Designing a minibinder against a plasmid stabilization system protein

Our target is a plasmid stabilization system protein. The site we are looking at spans two helices, the loop between them and the edge of a neighbouring beta sheet.

Here is the target: MKYKAIVRHEAENDLKEAFSWYEDKRKGLGYDFLLQIDAGIRFIERNPKIHPEEYKRTRKHLIKRFPYKIIYLVEQEKIIVLAVIHSRRSSKIIKKRIEIS

And here is our starting binder, 91 residues long: QPEEVPLKEAWYRMLNKIAKVEAKKAKKEAAQIKTPEDFRAYHKDFYGDENKEDLEGVDSMSVEELREKALEVAERDHRKFFRILRRIYLR

Predicted complex (target, then binder):
């Protein structure tokens, strides 16, 4: 079964904010961050259920090099990327994002 | 309802938004260049010690020439990354 990632608008905004933060630290670092997010999403697409279900059936994937995690849901044939947030933040902050859908 | 889009579309939209923000930042940063040393510092932020051919002749350039070259450097860097990421996701 092949899974495809679908990205929520709020997760797009998370990525833009993190990109800007890293780019302000050093030019090019924001692009390195986006490449690690891409690698993480590809890993999730190949291994959608490798991480346990947690708060409201969400799952977490820590990316390499950067202290960020991808919060996602697994549905039939798709991965819903809900958030990209700092690894130390609680997944409960996405409560509103889950309840809206 | 919150909008959901395929990964490729999300990357494309996000990269376009990033490109607009980065272009505005590059214009502001380029406007602060007054000397060849300002340009060298600016260039180092993009390429470190690479692409040193960009530094040839900068000591002979006017402020306006230095600023124009700075914008070219920034545009080239963003276009390179944009092309790589787009090719990865548009395949």
């Amino acid at each position: 079964m092949k899974y495809k990632a679908i990205v929520r608008h709020e997760a797009e905004n998370d990525l833009k904010e993190a990109f800007s933060w890293y780019e302000d630290k050093r030019k090019g670092l924001g692009y390195d961050f986006l490449l690690q997010i891409d690698a993480g999403i590809r890993f999730i697409e190949r291994n959608p259920k490798i991480h346990p279900e947690e708060y409201k059936r969400t799952r977490k994937h820590l990316i390499k090099r950067f202290p960020y995690k991808i919060i996602y849901l697994v549905e039939q044939e798709k991965i819903i990327v809900l958030a990209v947030i700092h690894s130390r933040r609680s997944s409960k902050i996405i409560k509103k994002r889950i309840e809206i859908s | 309802q919150p909008e959901e889009v395929p990964l490729k579309e999300a990357w494309y939209r996000m990269l376009n938004k990033i490109a607009k923000v980065e272009a505005k930042k590059a214009k502001k940063e380029a406007a602060q260049i007054k000397t060849p040393e300002d340009f060298r510092a600016y260039h180092k932020d993009f390429y470190g010690d690479e692409n040193k051919e960009d530094l040839e002749g900068v000591d002979s350039m006017s402020v306006e020439e230095l600023r124009e070259k700075a914008l070219e450097v920034a545009e080239r860097d963003h276009r390179k990354f944009f092309r790589i990421l787009r090719r990865i996701y548009l395949r």

Every structure and outcome we discuss comes from computation, and none has been measured. Mutations are always in the binder, and each variant is built on the running best and compared with it.

Variant 1. We begin with W11Y, in the binder's first helix, where the tryptophan lies against target residues L34, I37 and D38. The W11Y variant shows reduced predicted binding, so we keep the starting design. No reliable bound arrangement emerges, but a reasonable inference is that tyrosine's smaller ring covers this largely hydrophobic patch less well.

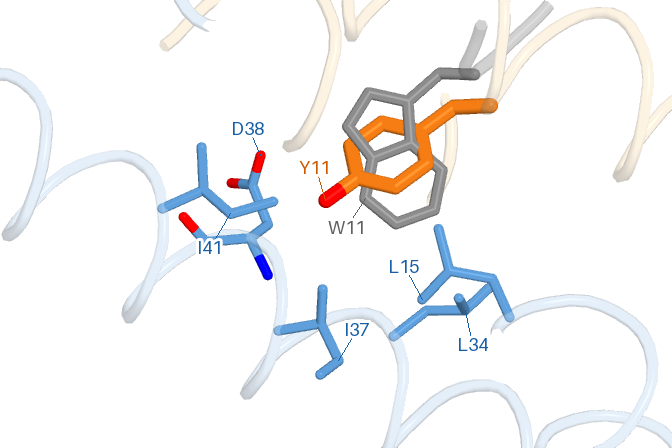
W11Y beside target residues L34, I37 and D38, with the old side chain in gray, the new in orange and the target's residues in blue. In every panel, a dashed line is a polar contact in that particular model; the text counts only contacts that most of the models share.

Variant 2. Next comes A10S+F81E. The alanine sits against the target's V7 and E12, and the phenylalanine, in the third helix, meets the target's Y31. What this pair does to predicted binding is weaken it, and the binder's placement becomes uncertain. Trading an aromatic contact for a charge may be costly, though this variant cannot separate the two mutations.

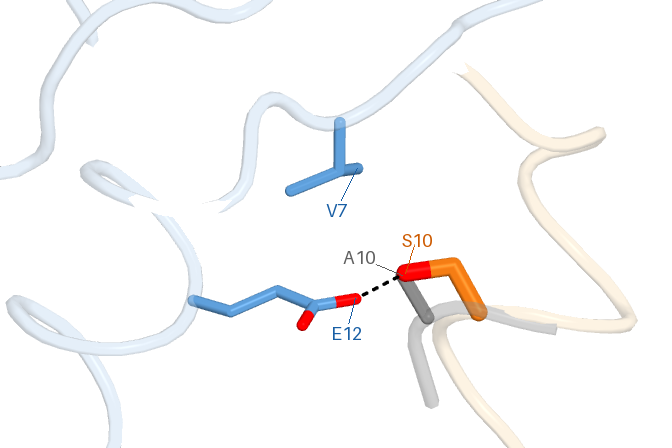
A10S with target residues V7 and E12.

Variant 3. I18E replaces a first-helix isoleucine that touches the target's F19. Predicted binding after I18E: reduced. We have no dependable structure to inspect, but a carboxylate is probably a poor neighbour for that nonpolar ring, because it gives up water and gets little in return.

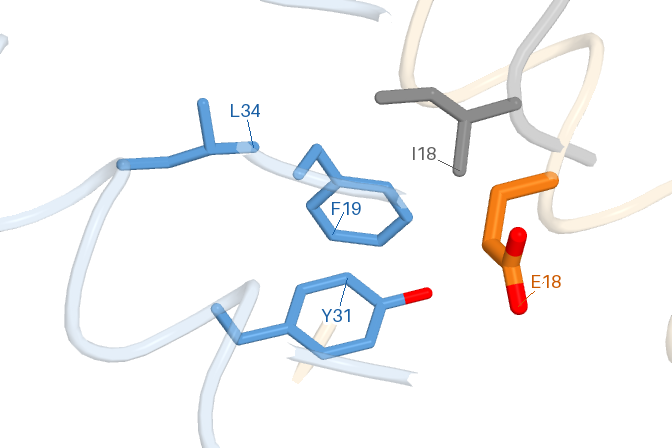
I18E with target residues F19, Y31 and L34.

Variant 4. In the second helix, D45V changes an aspartate resting against the target's K27. This variant's modelled binding parallels the running best, and we leave it behind. Valine reaches the same lysine, while the binder's E22 loses touch with the target's F19. The negative charge at position 45 seems dispensable.

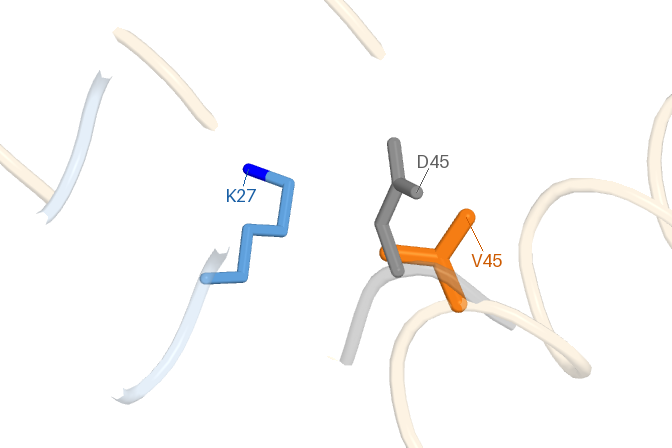
D45V beside the target's K27.

Variant 5. H78M alters a third-helix histidine that has no consistent contact with the target. The variant shows essentially unchanged predicted binding and is not kept. Methionine finds no lasting partner either. The binder's P2 and E22 lose contact with the target's I100 and F19, respectively, apparently at little cost.

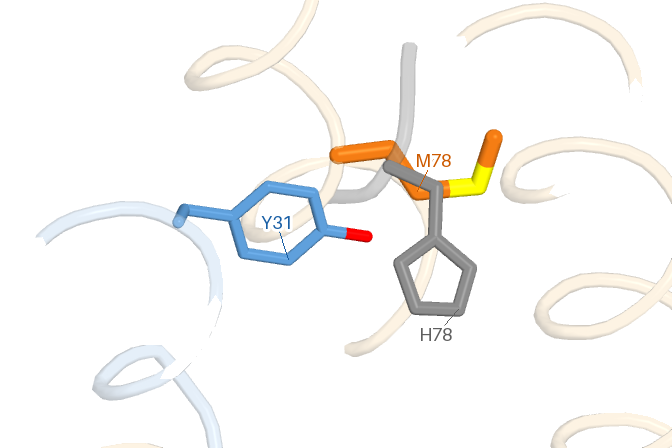
H78M near the target's Y31.

Variant 6. Near the binder's N terminus, P2K replaces a loop proline that leans on the target's R8 and I100. What P2K does to computed binding is leave it about as it is, so the proline stays. Lysine makes no persistent contact, which suggests that the proline's contacts contribute little.

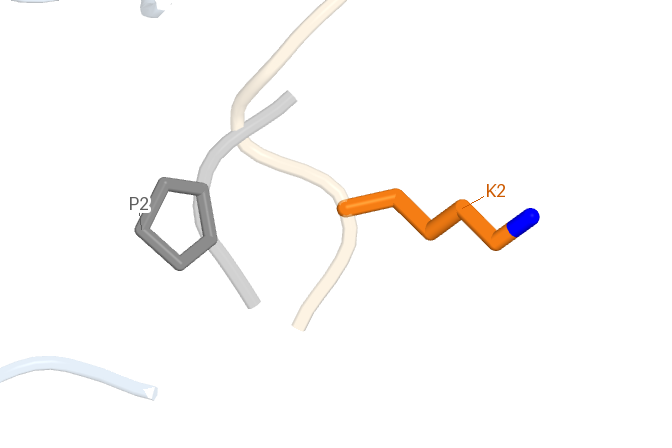
P2K, with the old binder laid onto the new pose and no target residue close enough to draw.

Variant 7. Now consider E4R+F46M. The glutamate, on the binder's strand, lies against the target's I6 and R8, and the second-helix phenylalanine touches the target's K27. In predicted binding, this variant underperforms the running best, and its position on the target is unresolved. Repulsion between the new arginine and the target's R8 is plausible, but losing the aromatic ring could also matter.

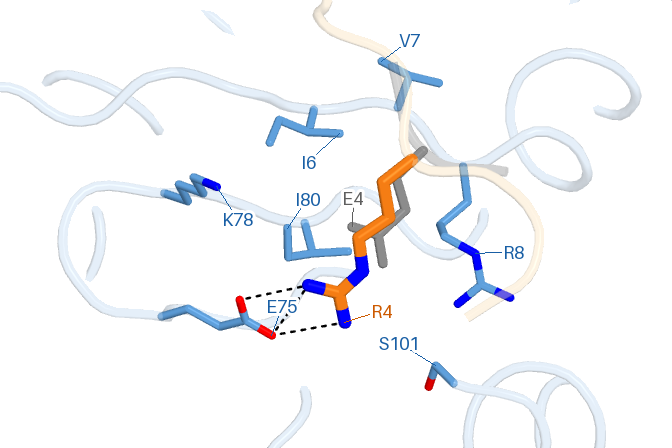
E4R with target residues including I6, R8 and I80.

Variant 8. K17W puts tryptophan in place of a first-helix lysine with no regular partner on the target. The K17W variant shows greatly improved predicted binding and becomes the running best. Its ring settles against the target's K16 and F19. Nearby, the binder's M14 trades the target's L34 for K16, and the binder's I18 reaches the target's Y31, while the contacts of binder P2 fall away. The likely gain is buried surface, since a broad indole can cover both an aromatic neighbour and a lysine's hydrocarbon stem.

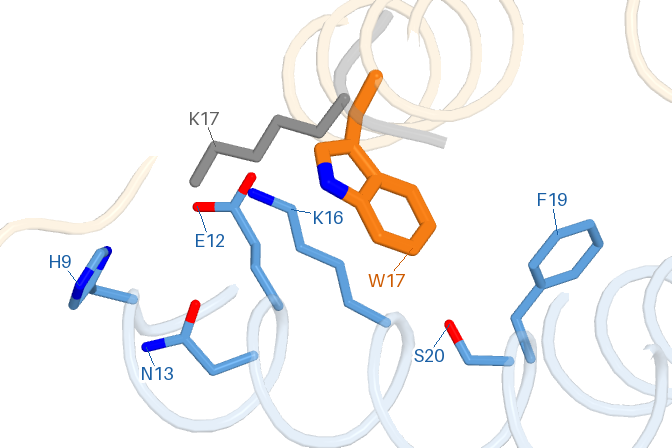
K17W with target residues including K16, F19 and S20.

Variant 9. With W17 in place, we try L7K+A10R. The leucine, early in the first helix, forms a backbone hydrogen bond with the target's A5 and nestles against that residue and the target's I41. The alanine touches the target's V7 and E12. What these mutations do to predicted binding is weaken it severely, leaving no trustworthy pose. Long, charged side chains probably fit badly in these mostly nonpolar spots, though either mutation could be responsible.

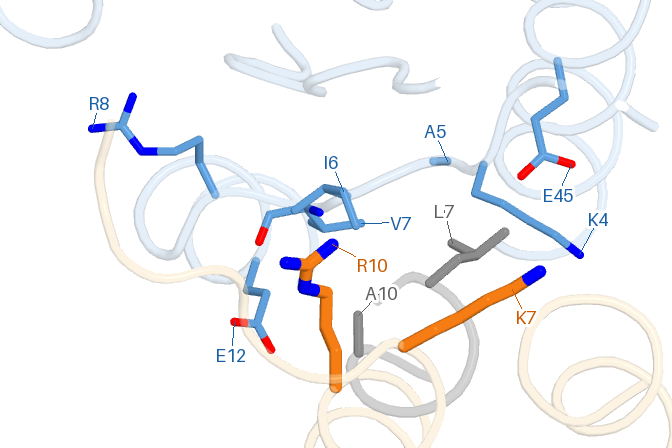
L7K+A10R laid onto the earlier design's pose, near target residues A5, V7 and E12.

Variant 10. A10S+R87A changes that same alanine, beside the target's V7 and E12, along with a third-helix arginine lacking any stable target contact. Predicted binding after this pair: about unchanged, so neither is kept. Serine retains alanine's contacts and hydrogen-bonds to the target's E12, while the new alanine only grazes the target. Binder R83 and R91 gain salt bridges to the target's D32 and D38. Serine looks tolerable, which points suspicion toward F81E in variant 2, although the backgrounds differ.

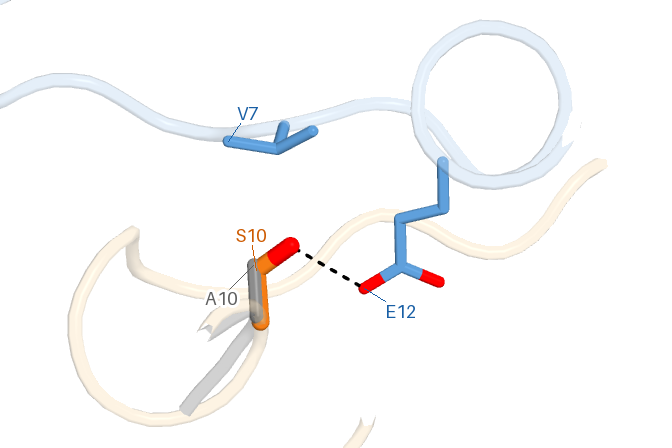
A10S beside the target's V7 and E12.

Variant 11. L7P+F46W replaces the leucine next to the target's A5 and I41 and the phenylalanine next to its K27. This variant's computed binding falls far below the running best, with no convincing bound structure. Proline lacks an amide hydrogen and restricts the backbone, so it may disrupt the hydrogen bond to the target's A5. We cannot rule out trouble from the bulkier tryptophan.

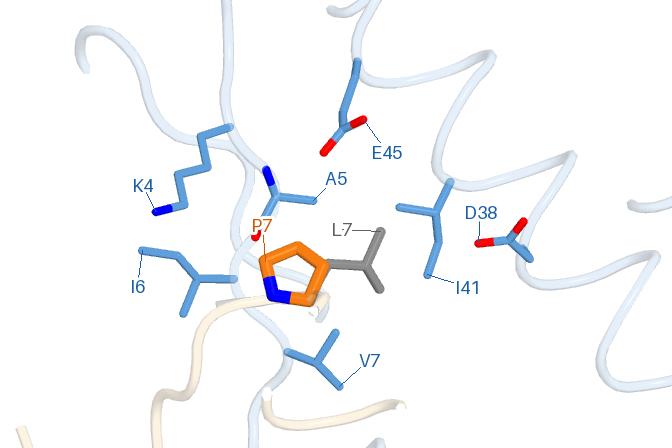
L7P with target residues including A5, V7 and I41.

Variant 12. E3R reverses the charge of a loop residue whose backbone pairs with that of the target's H9. The variant shows much the same predicted binding and is set aside. Arginine keeps the backbone bond, forms a salt bridge with the target's E10 and hydrogen-bonds to the backbone of its R97. It also lies against the target's R8, where repulsion may offset those gains.

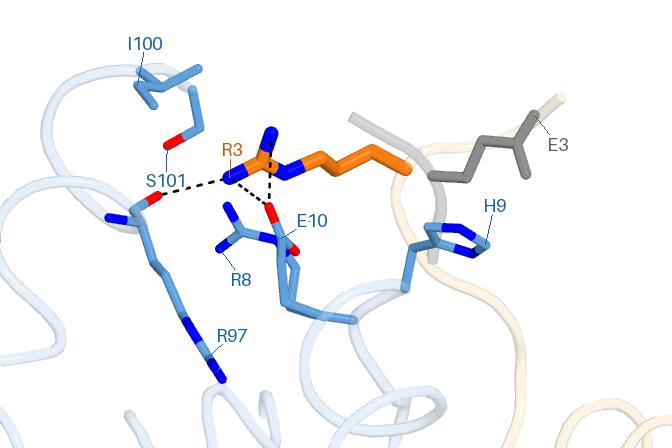
E3R with target residues R8, H9, E10 and R97.

Variant 13. L7M returns us to the leucine beside the target's A5 and I41. What L7M does to modelled binding is leave it roughly as is, and we retain leucine. Methionine preserves those contacts, including the backbone bond, and also reaches the target's V7. A similarly sized hydrophobic side chain appears able to do the same job.

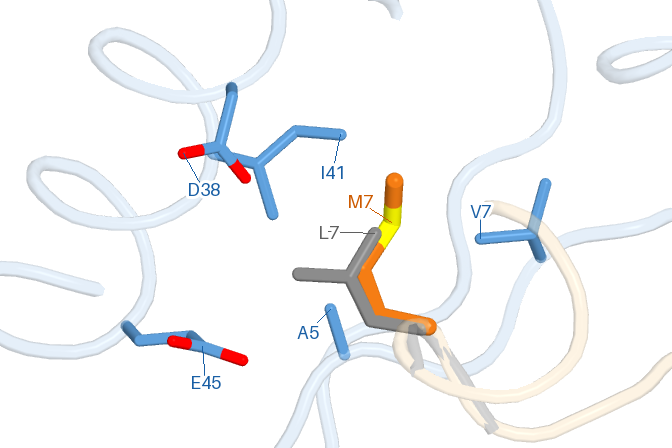
L7M with target residues A5, V7 and I41.

Variant 14. E3K+Y89F changes the glutamate bonded through its backbone to the target's H9, plus a third-helix tyrosine with no sustained target contact. This variant's predicted binding outperforms the running best, and both mutations go forward. Lysine keeps the backbone pairing and adds a backbone hydrogen bond to the target's R8. Phenylalanine lies against the target's L34, L35 and D38, although binder F46 and I84 lose contact with the target's K27 and L35. Removing the hydroxyl may help the ring settle among the leucines, but neither mutation is tested alone.

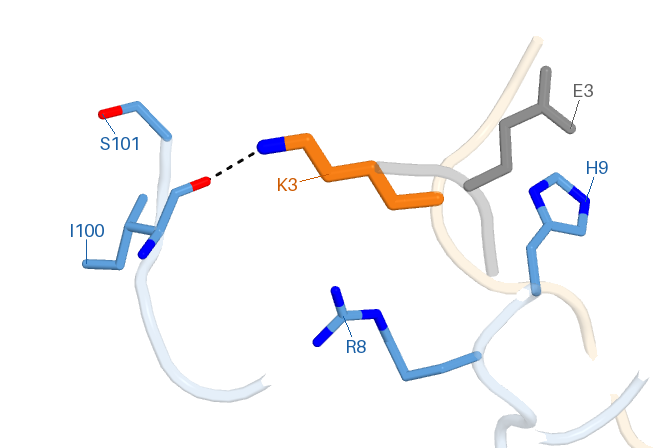
E3K with target residues including R8 and H9.

Variant 15. P2H replaces the proline that now just brushes the target's H9. Expected binding after P2H: about the same, so the running best stands. Histidine touches the target's R8 and R97 and hydrogen-bonds to its R8 and the backbone of its E99. These additions bring no clear benefit, perhaps because a mobile chain end pays a price for becoming ordered.

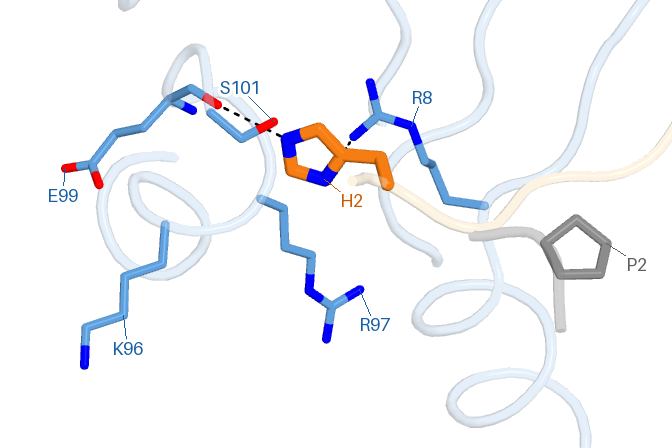
P2H near target residues R8, R97 and E99, with the old binder laid onto the new pose.

Variant 16. In P6S+L71E, the strand proline only skims the target's A5 and I6, and the third-helix leucine has no regular target contact. The variant's computed binding is on a par with the running best, and we pass it over. Serine is just as peripheral, and glutamate finds no partner. Binder R91 gains a salt bridge to the target's D38 as binder E4 loses one to its R8. Neither mutated position seems central to the interface.

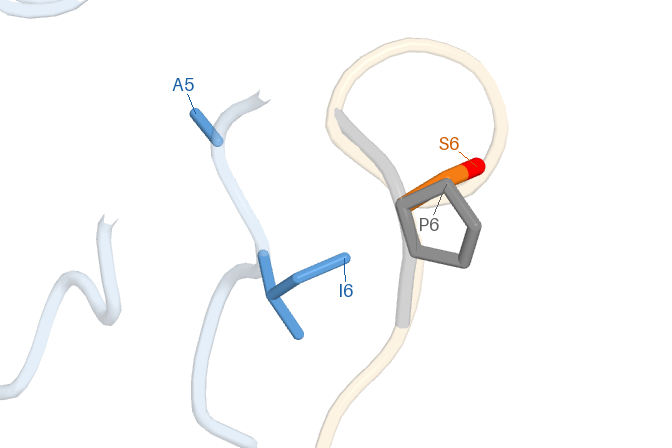
P6S with target residues A5 and I6.

Variant 17. L7M+E22D changes the leucine by the target's A5 and I41 and shortens a first-helix glutamate near the target's like-charged E23. The variant shows reduced predicted binding and is dropped. Yet methionine keeps leucine's contacts and adds the target's D38 and R42, and aspartate hydrogen-bonds to the target's Y31. The contacts do not explain the loss. Since L7M alone is neutral in an earlier background, E22D or the combination is the likelier cause.

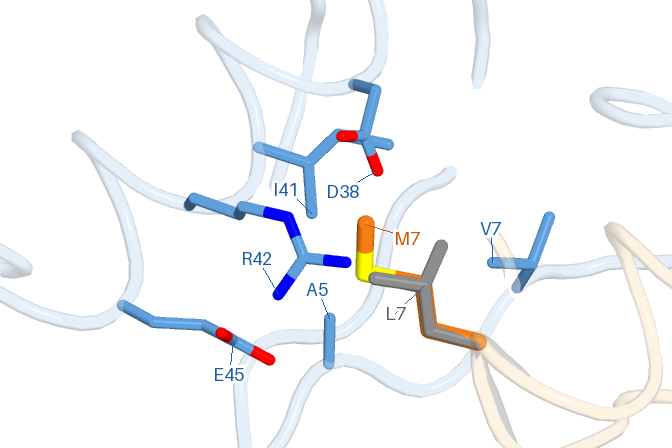
L7M with target residues A5, D38, I41 and R42.

Variant 18. D77F replaces a third-helix aspartate that makes no lasting contact with the target. What D77F does to predicted binding is strengthen it greatly, giving us a new running best. The ring rests on the target's loop at K27 and G28. Binder K25 and E29 also gain salt bridges to the target's D24 and K27, although binder K25 comes near that same positive K27. A lysine stem and a glycine plausibly offer a shallow shelf that suits a flat ring.

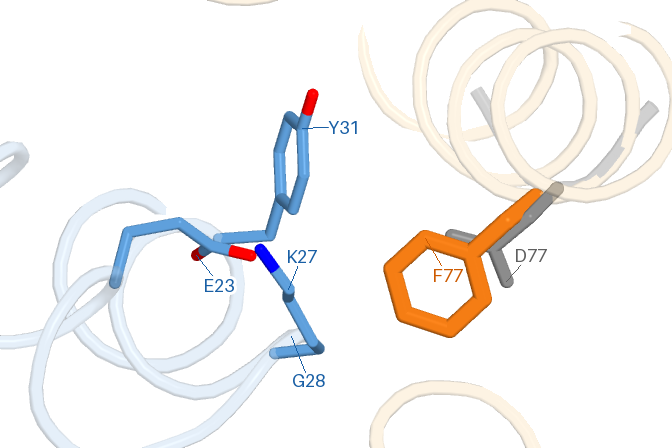
D77F near target residues K27, G28 and Y31, with the old binder laid onto the new pose.

Variant 19. E4N+I18M changes the glutamate lying against the target's I6 and R8 and the isoleucine against its F19 and Y31. Predicted binding after this pair: essentially unchanged, and neither is adopted. Both new residues keep those contacts, with asparagine adding a hydrogen bond to the target's R8 and methionine reaching its L34. Compared with the arginine and glutamate tried earlier, these replacements probably better preserve the local chemistry.

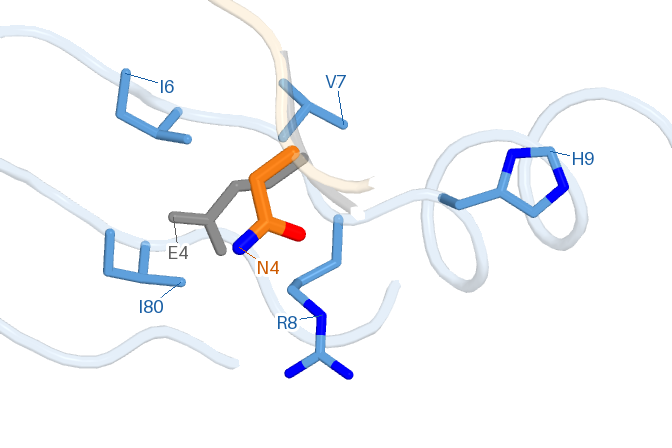
E4N with target residues including I6, V7 and R8.

Our best design overall is therefore variant 18, which carries E3K+K17W+D77F+Y89F and is predicted to bind far better than the start.

Here is its sequence: QPKEVPLKEAWYRMLNWIAKVEAKKAKKEAAQIKTPEDFRAYHKDFYGDENKEDLEGVDSMSVEELREKALEVAERFHRKFFRILRRIFLR

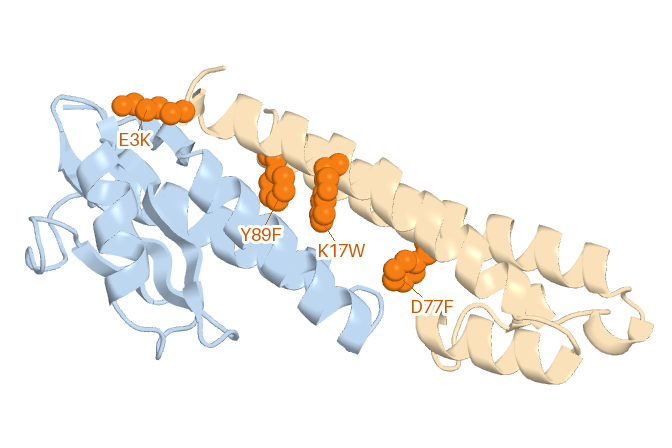
The whole final complex, with the target in pale blue, the binder in pale orange and the side chains that differ from the start as orange spheres.

So what does this target want from a binder? The predictions favor backbone pairing along its sheet edge, next to broad hydrophobic coverage of its helices. Binder positions 3, 5 and 7 supply backbone bonds to the target's H9, V7 and A5. Along the binder's first helix, they favor leucine at 7, with methionine a possible substitute, a small residue at 10, tryptophan at 11 and a nonpolar side chain at 18.

The largest predicted gains come from aromatic rings: tryptophan at 17 against the target's K16 and F19, and phenylalanine at 77 against its K27 and G28. Phenylalanines at 81 and 89 extend the coverage over the target's Y31, L34 and L35, though the evidence for each comes from paired mutations. Around this core, binder R13, K25 and E29 form modelled salt bridges whose individual value is untested.

The predictions argue against charge at 18 and a smaller ring at 11. Less directly, they also disfavor lysine or proline at 7, arginine at 4 or 10, aspartate at 22 and glutamate at 81. Extra polar contacts at the binder's N-terminal tip do little by themselves, and it is aromatic coverage beside the existing core that the predictions reward most.